Q: A phenylalanine sits in a loop at this site on a cobalamin ABC transporter from Corynebacterium. How does an 89-residue minibinder meet it?

Target: MKRNAVLAGLAAFALILSGCSPSAEDSTDSSAAAERIVSLSPTATETLYEIGAGNQVVAVDSNSNVPTDAPRRDFSGFKPNPEAVLAENPDLVIASDDTNGLGEALDAVGVKLLLLPAATSFEDAYQQVEKIGEATGHRKESQQVVEEMRTGISKAVQEVPEKIRNSGLSYFHEADPSLYSAGGGTFIGQAYGLLGLKSIAGDSADYPQLSNEAVIAANPDFIFLADHGSAGGVTPEAVSARPGWNEIDAVKSNRIEPLDPDLASRWGPRLPELIRSIATVLKAYQPAHA

Starting binder: MTFEEAKKKFEDQLAKIGDFGGAAAKFRYVVALKEFFKVISEINKKFKEEGKEEFDKRAEELKKIDDIKELLKEIDKLVDEVKKKYFGE

This is the structural model for those sequences.
């Protein structure tokens, strides 16, 4: 900023500066675009490439599998090695959590950490896309991606017949084989809620454990498996074989649906794909005769 | 099985949860901790009889912690406390 020439003889322009102090809003402006980005979050990696910042990405964590050509390193998002991260010479690191001394190490050498934790709502997820756009110089592209996410979600919801969305159909979300579930206030519960589904685990932002007897008594219309892709993987066949579960409507009607574990765990630009996958299940619903 | 062997399995489980990540990771850390206490109750009678219910309740309270760094620090404190109280020399 060349202050010497502007201040001389411009008393009339003093009013232009009087309502805004540059020093009060300086230095922390994120409009300076990052040039060398390390992503330690698979969700952030998907967003970076979707908004057109992929040529600024120098390394991503080991679980960043979308896109397949992202520069994957043997980096943990859970216990990052800050020295290995800094060896990539980044000017921006994006992570979902500040663990293993990452934030302290980056701060010590003046590298920016953009901390984008797991989203608590769809609006939070949209705001995170825009924050990445601002940090990378892709604000316009990020706004377009958010609009595409909103439109894609809305379209997927509207493709489910209103009579089905208004039926109060219930689901059991199986978070693990010990029958931990998800309440309607959790992020995944909000996704089901967009489609009019009700969690048998209640409406809170909590993951209660249900008994076999409670799941059987609740008699959900759908069972969604979030544990199908983890170690040992639960299958629809294994669920059908559980003692007493053959009495559940979802089991009798073969409405036991594995979720794609990446879609179900991420809060980025593929959220419309998650909603479409659930919507496809709902569009196939056949009541016992209306 | 020893305390150290049970702790190693628990730490391996935490690493898998954390490396996978996801919107439910905080919850899954707390579940893994309660599973660890179940294993400890199978190898230590005093913990089973006097400690497990208290420590399960304390693990459940950790769900109130929003910051993952603080959550993991509190988990470590509970694990260390169990070792000192029930497996101490």
């Amino acid at each position: 900023m060349k202050r010497n020439a502007v201040l001389a003889g411009l008393a009339a322009f003093a009013l232009i500066l009087s309502g805004c102090s540059p020093s009060a809003e300086d230095s922390t402006d994120s409009s300076a675009a990052a040039e060398r980005i390390v992503s330690l979050s698979p969700t952030a990696t998907e967003t970076l490439y979707e908004i057109g910042a992929g040529n600024q990405v120098v390394a991503v964590d080991s679980n960043s599998n979308v896109p397949t050509d992202a520069p994957r390193r043997d980096f943990s998002g859970f216990k990052p090695n800050p020295e290995a991260v800094l060896a990539e010479n980044p000017d921006l690191v994006i992570a979902s959590d500040d663990t293993n001394g990452l934030g302290e190490a980056l701060d010590a050498v003046g590298v920016k950490l953009l901390l984008l934790p797991a989203a608590t709502s769809f609006e939070d997820a949209y705001q995170q896309v825009e924050k990445i756009g601002e940090a990378t110089g892709h604000r316009k592209e990020s706004q377009q991606v958010v609009e595409e996410m909103r439109t894609g979600i809305s379209k997927a919801v509207q493709e489910v017949p209103e009579k089905i969305r208004n039926s109060g159909l219930s689901y059991f979300h199986e978070a693990d084989p010990s029958l931990y579930s998800a309440g309607g206030g959790t992020f995944i519960g909000q996704a089901y809620g967009l489609l009019g589904l009700k969690s048998i685990a209640g409406d809170s932002a909590d993951y209660p454990q249900l008994s076999n007897e409670a799941v059987i008594a609740a008699n959900p219309d759908f069972i969604f498996l979030a544990d199908h892709g983890s170690a040992g993987g639960v299958t629809p066949e294994a669920v059908s074989a559980r003692p007493g579960w053959n009495e559940i409507d979802a089991v009798k009607s073969n409405r036991i649906e594995p979720l794609d574990p990446d879609l179900a765990s991420r809060w980025g630009p593929r959220l419309p794909e998650l909603i479409r996958s659930i919507a496809t299940v709902l569009k196939a619903y056949q009541p016992a005769h209306a | 099985m020893t305390f150290e062997e049970a702790k190693k399995k628990f730490e391996d489980q935490l690493a898998k949860i954390g490396d996978f990540g996801g919107a439910a990771a905080k919850f899954r850390y707390v579940v893994a901790l309660k599973e660890f206490f179940k294993v400890i109750s199978e190898i230590n009678k005093k913990f089973k009889e006097e400690g497990k219910e208290e420590f399960d309740k304390r693990a459940e309270e950790l769900k109130k912690i929003d910051d993952i760094k603080e959550l993991l620090k509190e988990i470590d404190k509970l694990v260390d406390e169990v070792k000192k109280k029930y497996f101490g020399e």

A: Structures and outcomes here are computed rather than measured, with each change in binding reflecting how a model judges that variant's interface. That target residue is Phe78, and the binder's Ala15, Tyr29 and Leu72 gather around it. Binder Phe20 rests on target Pro261 and Ser265, and binder Phe27 on target Tyr180 and Tyr207. This design is our initial reference.

Q: What do L14Q in helix 1 and Y29K in helix 2 do?

A: The predicted effect is strongly negative. Binder Tyr29 lies against target Phe78 in the reference, with Leu14 grazing it, but this candidate cannot be placed reliably. Two polar replacements probably make poor partners for that nonpolar ring.

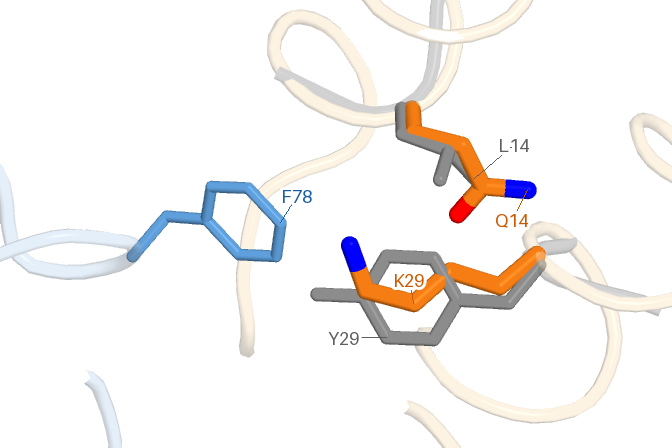
Y29K and L14Q overlaid on the reference pose near target Phe78, with old side chains gray, new ones orange and target residues blue. In every panel, a dashed line is a polar contact in that particular model; the text follows the consensus of the predictions, so the two can differ.

Q: How about Y29W, V31A, E35R and K63R?

A: Together they have a negative predicted effect. Binder Trp29 and Ala31 still meet target Phe78 and Tyr180. Arg35 gains a salt bridge to target Asp176, while Arg63 keeps the bridge to target Asp206 and adds a hydrogen bond to Tyr207's backbone. However, the binder shifts, losing backbone hydrogen bonds from its Asp19 and Ala23 to target Asn63 and Ser265, which may outweigh the gains.

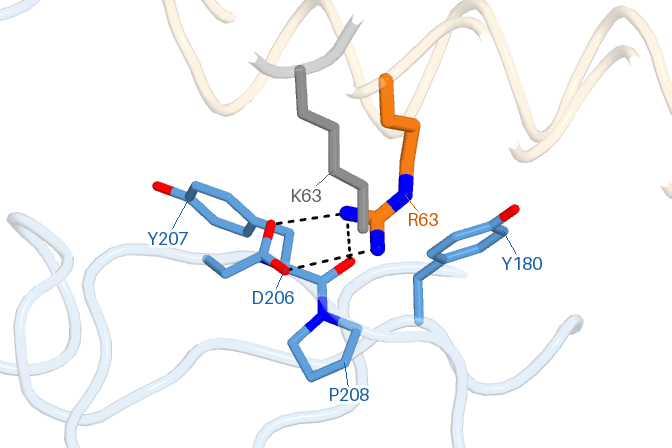
K63R beside target Tyr180, Asp206, Tyr207 and Pro208.

Q: And G18Q in helix 1, with A23V in the following loop?

A: The prediction is negative. Binder Gly18 only brushes target Phe78, whereas Gln18 contacts target Asn63 and hydrogen-bonds to Arg266. Val23 leans on target Tyr207 without Ala23's backbone bond to Ser265. These contacts belong to a different pose, apparently a less favorable one.

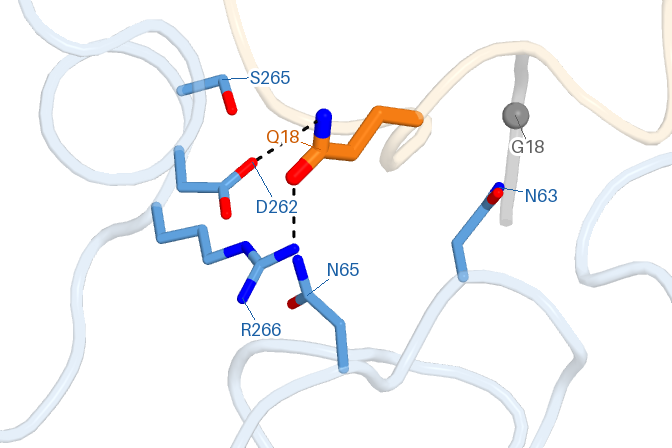
G18Q near target Asn63, Ser265 and Arg266, with the old binder overlaid on the new pose.

Q: What happens with G18A, A23P, Y29L and L72S?

A: The predicted effect is roughly neutral, so the reference stays. Binder Leu29 and Ser72 still contact target Phe78, and Ala18 skims target Pro42 and Asn63. Pro23, which has no backbone NH, meets target Tyr207 instead of bonding to Ser265. As the pose shifts, binder Asp19 loses its hydrogen bonds and Ala15 leaves Phe78. New contacts may compensate, including a salt bridge from binder Asp76 to target Lys79.

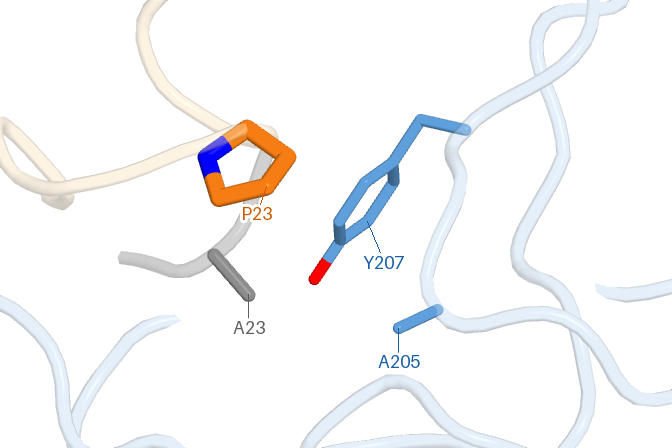
A23P near target Ala205 and Tyr207, with the old binder overlaid on the new pose.

Q: What about G18F, D19N, F27L and E35Q?

A: This candidate's predicted effect is negative. Binder Phe18 reaches target Phe78, Ser96 and Asp97, but Asn19 lacks Asp19's hydrogen bonds to target Asn63 and Ser76. Leu27 keeps target Tyr180 and loses Tyr207, while position 35 still has no steady partner. The shifted binder also gives up its bond to target Ser265 and its bridge to Asp206. No single mutation can be blamed.

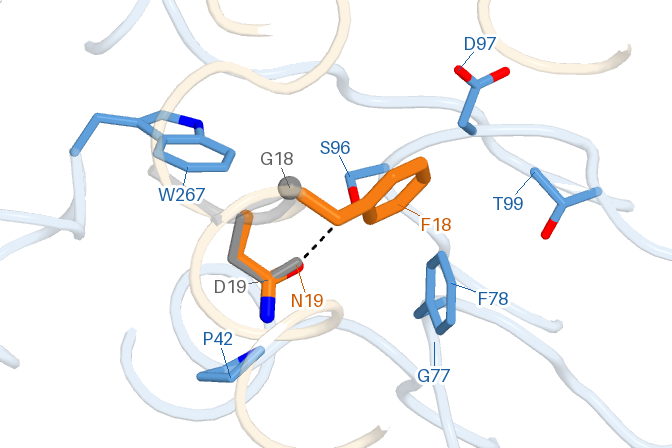
D19N and G18F near target Pro42, Phe78, Asp97 and Trp267, with the old binder overlaid on the new pose.

Q: How do A15Y in helix 1 and V31I in helix 2 fare?

A: Their predicted effect is positive, and both carry forward in a new reference. Binder Tyr15 spans target Phe78 and Lys79, where alanine reaches only Phe78. Ile31 keeps valine's contact with target Tyr180, although binder Phe27 loses its own. The larger side chains plausibly cover more surface, but their contributions cannot be separated.

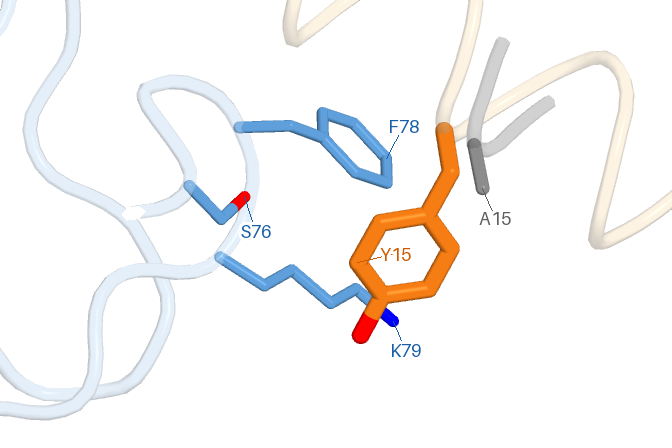
A15Y beside target Ser76, Phe78 and Lys79.

Q: From there, what do L14M, Y15W, A23I and F27W do?

A: The prediction is positive, making this candidate the reference. Binder Ile23 keeps alanine's backbone bond to target Ser265 and its contact with Trp267, and also nestles against Ala118, Ala119 and Phe187. That largely nonpolar patch should suit a branched hydrocarbon. Trp27 regains target Tyr180, keeps Tyr207 and hydrogen-bonds to its backbone, something a phenylalanine ring cannot do. Trp15 still covers target Phe78 and Lys79, while Met14 touches Phe78 less than leucine does. Positions 23 and 27 look like the main contributors, though neither is changed alone.

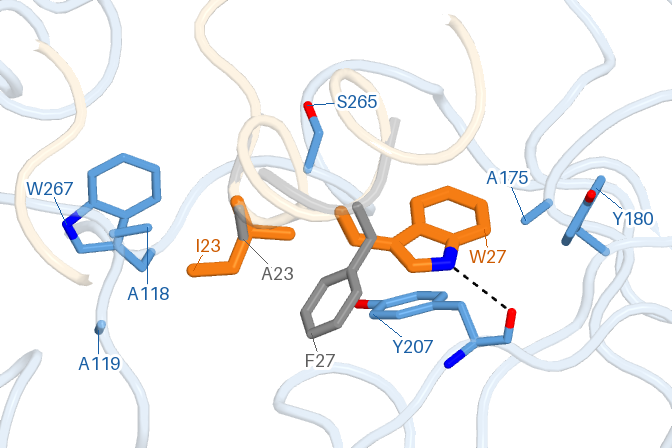
A23I and F27W among target Ala118, Ala119, Tyr180, Tyr207, Ser265 and Trp267.

Q: What of G21E in the loop and I68V in helix 4?

A: They have a large negative predicted effect. Binder Gly21 lightly touches target Trp267, and Glu21 only skims Ala118 and Tyr207. Val68 preserves the contact with target Asp97. The pose shifts, with binder Trp15 leaving target Lys79 and taking over Ser76 from binder Asp19. The loop may need glycine's small size or flexibility.

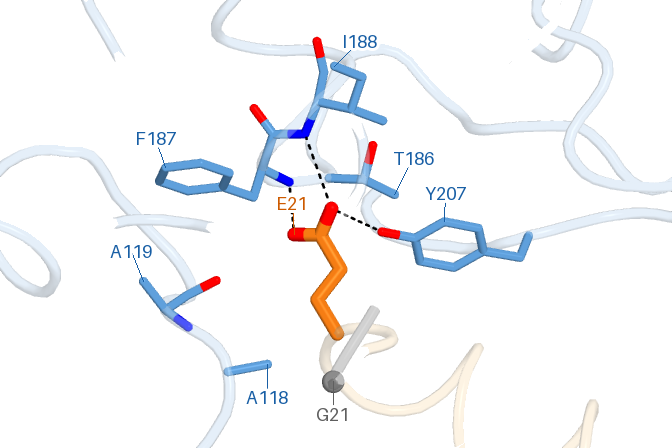
G21E near target Ala118, Phe187 and Tyr207, with the old binder overlaid on the new pose.

Q: And F20V with K63M?

A: The prediction is sharply negative. Binder Val20 loses phenylalanine's hold on target Pro261 and Ser265, and uncharged Met63 cannot form lysine's salt bridge to target Asp206. Binder Ile23 also slips off target Ala118 and Ala119. Either mutation, or both, could be responsible.

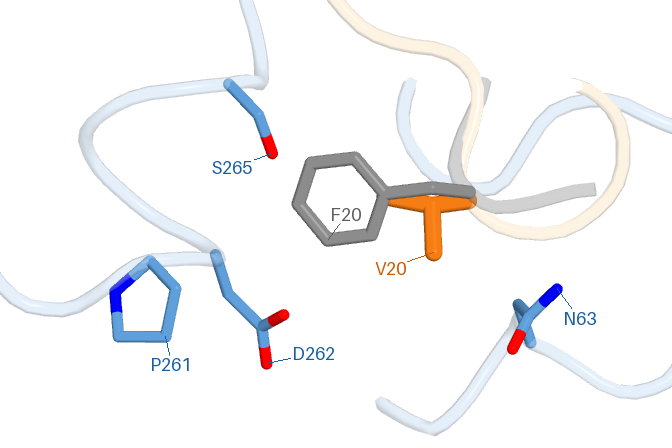
F20V beside target Asn63, Pro261, Asp262 and Ser265.

Q: What comes of G18A, I23D, A24S and Y29L?

A: A strongly negative predicted effect, with no dependable pose. In the reference, binder Ile23 occupies the nonpolar patch, Ala24 meets target Tyr207, and Gly18 and Tyr29 lie by target Phe78. G18A and Y29L also appear in the neutral candidate, albeit on another background, so the cost of burying a charge at 23 is the likeliest explanation.

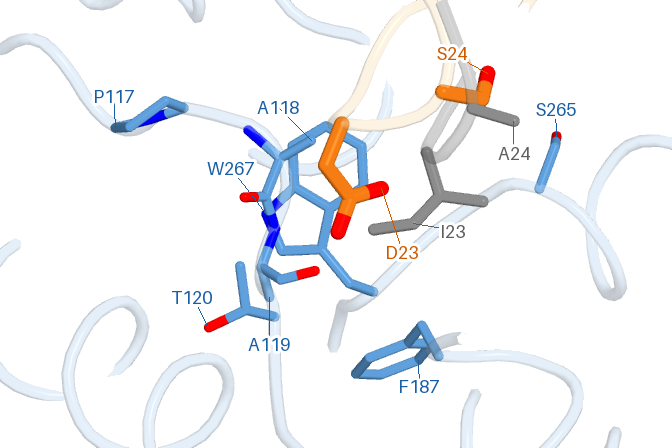
I23D and A24S overlaid on the reference pose near target Ala118, Ala119, Phe187, Ser265 and Trp267.

Q: How about G18I, F20S, K63R and K69N?

A: Their predicted effect is very negative. Binder Ile18 presses more fully on target Phe78, and Arg63 keeps the bridge to target Asp206 while bonding to Tyr207's backbone. But Ser20 loses target Pro261 and scarcely reaches Ser265, and Asn69 trades a salt bridge with target Asp98 for a hydrogen bond to its backbone. The pose shifts, as in the F20V candidate, suggesting that the ring at 20 helps seat the binder.

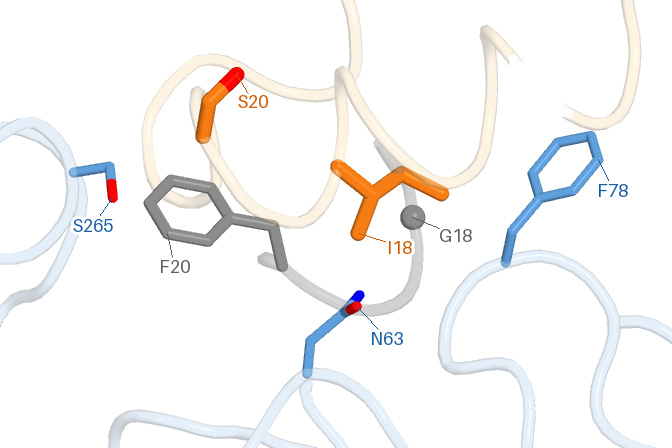
F20S and G18I near target Asn63, Phe78 and Ser265, with the old binder overlaid on the new pose.

Q: What do G18A, I31H, E61K and I68L give?

A: The predicted effect is heavily negative, and the placement is uncertain. In the reference, binder Ile31 rests on target Tyr180 and Ile68 on target Asp97, while Gly18 makes little contact and Glu61 no steady one. A more polar histidine might suit Tyr180 poorly, but the contacts do not settle the cause.

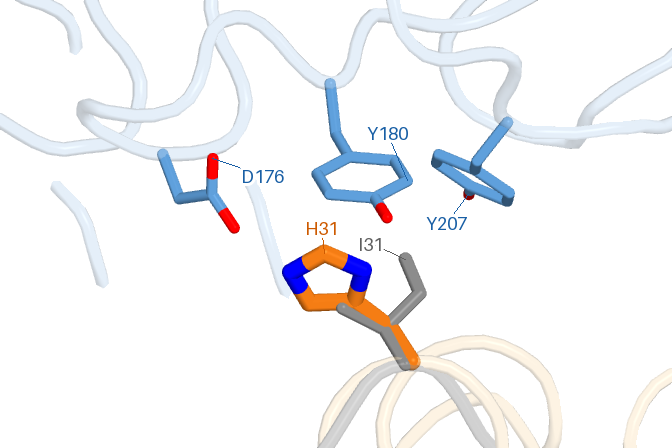
I31H overlaid on the reference pose near target Asp176, Tyr180 and Tyr207.

Q: And G18V with Y29V?

A: This pair comes out strongly negative in the prediction. Binder Val18 makes fuller contact with target Phe78 than glycine does, but Val29 no longer reaches it. Binder Asp19 also loses its hydrogen bond to that residue's backbone, and Phe20 leaves target Pro261. Valine may be too short at 29, and its branching is generally unfavorable in helices.

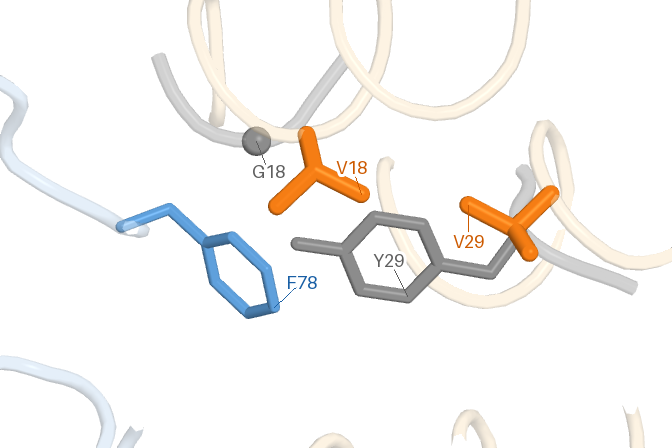
G18V and Y29V beside target Phe78.

Q: What about R28Y and E35A, both in helix 2?

A: The predicted effect is strongly negative, and no trustworthy pose emerges. In the reference, binder Arg28 hydrogen-bonds to the backbone of target Ala175, while Glu35 only grazes target Tyr180 and Gln209. Losing arginine's long hydrogen-bond donor is a plausible cause, though E35A may contribute.

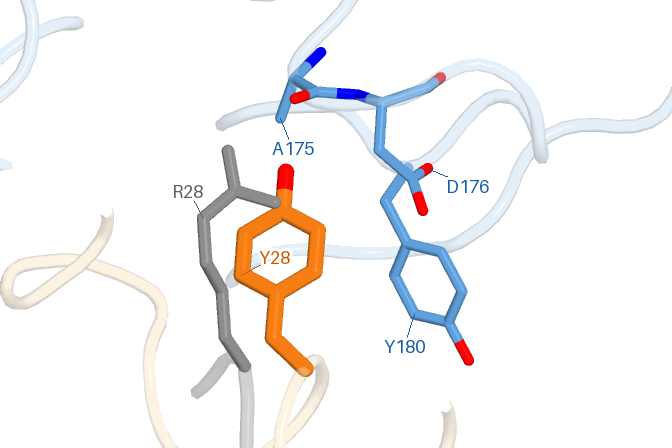
R28Y beside target Ala175, Asp176 and Tyr180.

Q: Which design stands best overall?

A: The one carrying L14M, A15W, A23I, F27W and V31I relative to the start. Their combined predicted effect is strongly positive, and the interface is modelled with confidence.

Final binder: MTFEEAKKKFEDQMWKIGDFGGIAAKWRYVIALKEFFKVISEINKKFKEEGKEEFDKRAEELKKIDDIKELLKEIDKLVDEVKKKYFGE

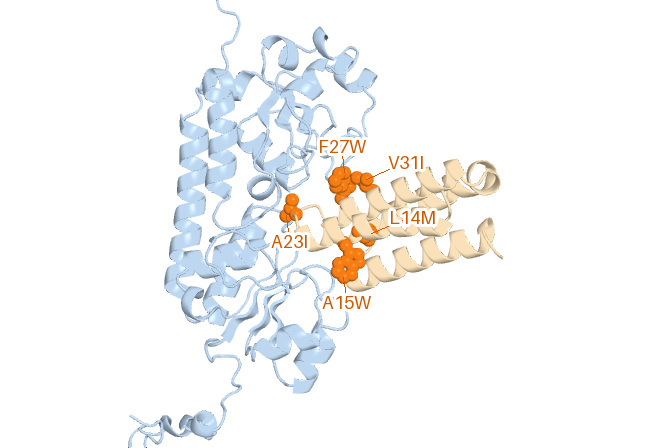
The final complex, with the target pale blue, the binder pale orange and side chains that differ from the start as orange spheres.

Q: So what does this target want from a binder?

A: The predictions favor large aromatics at binder position 15, over target Phe78 and Lys79, and at 27, against target Tyr180 and Tyr207, with Ile31 alongside. They favor isoleucine at 23, filling the nonpolar patch while its backbone bonds to target Ser265. They also favor keeping binder Phe20 on target Pro261, and a side chain at 29, such as tyrosine, that reaches Phe78. Around this core, binder Asp19 and Arg28 supply hydrogen bonds, and Lys63 and Lys69 pair with target Asp206 and Asp98.

Because the mutations come in groups, these preferences are inferences. The predictions argue against charge at binder positions 21, 23 or 29, a small residue at 20, and giving up Arg28. New contacts that come with a shifted pose bring no predicted gain here, whereas both improvements enlarge side chains that already touch the target.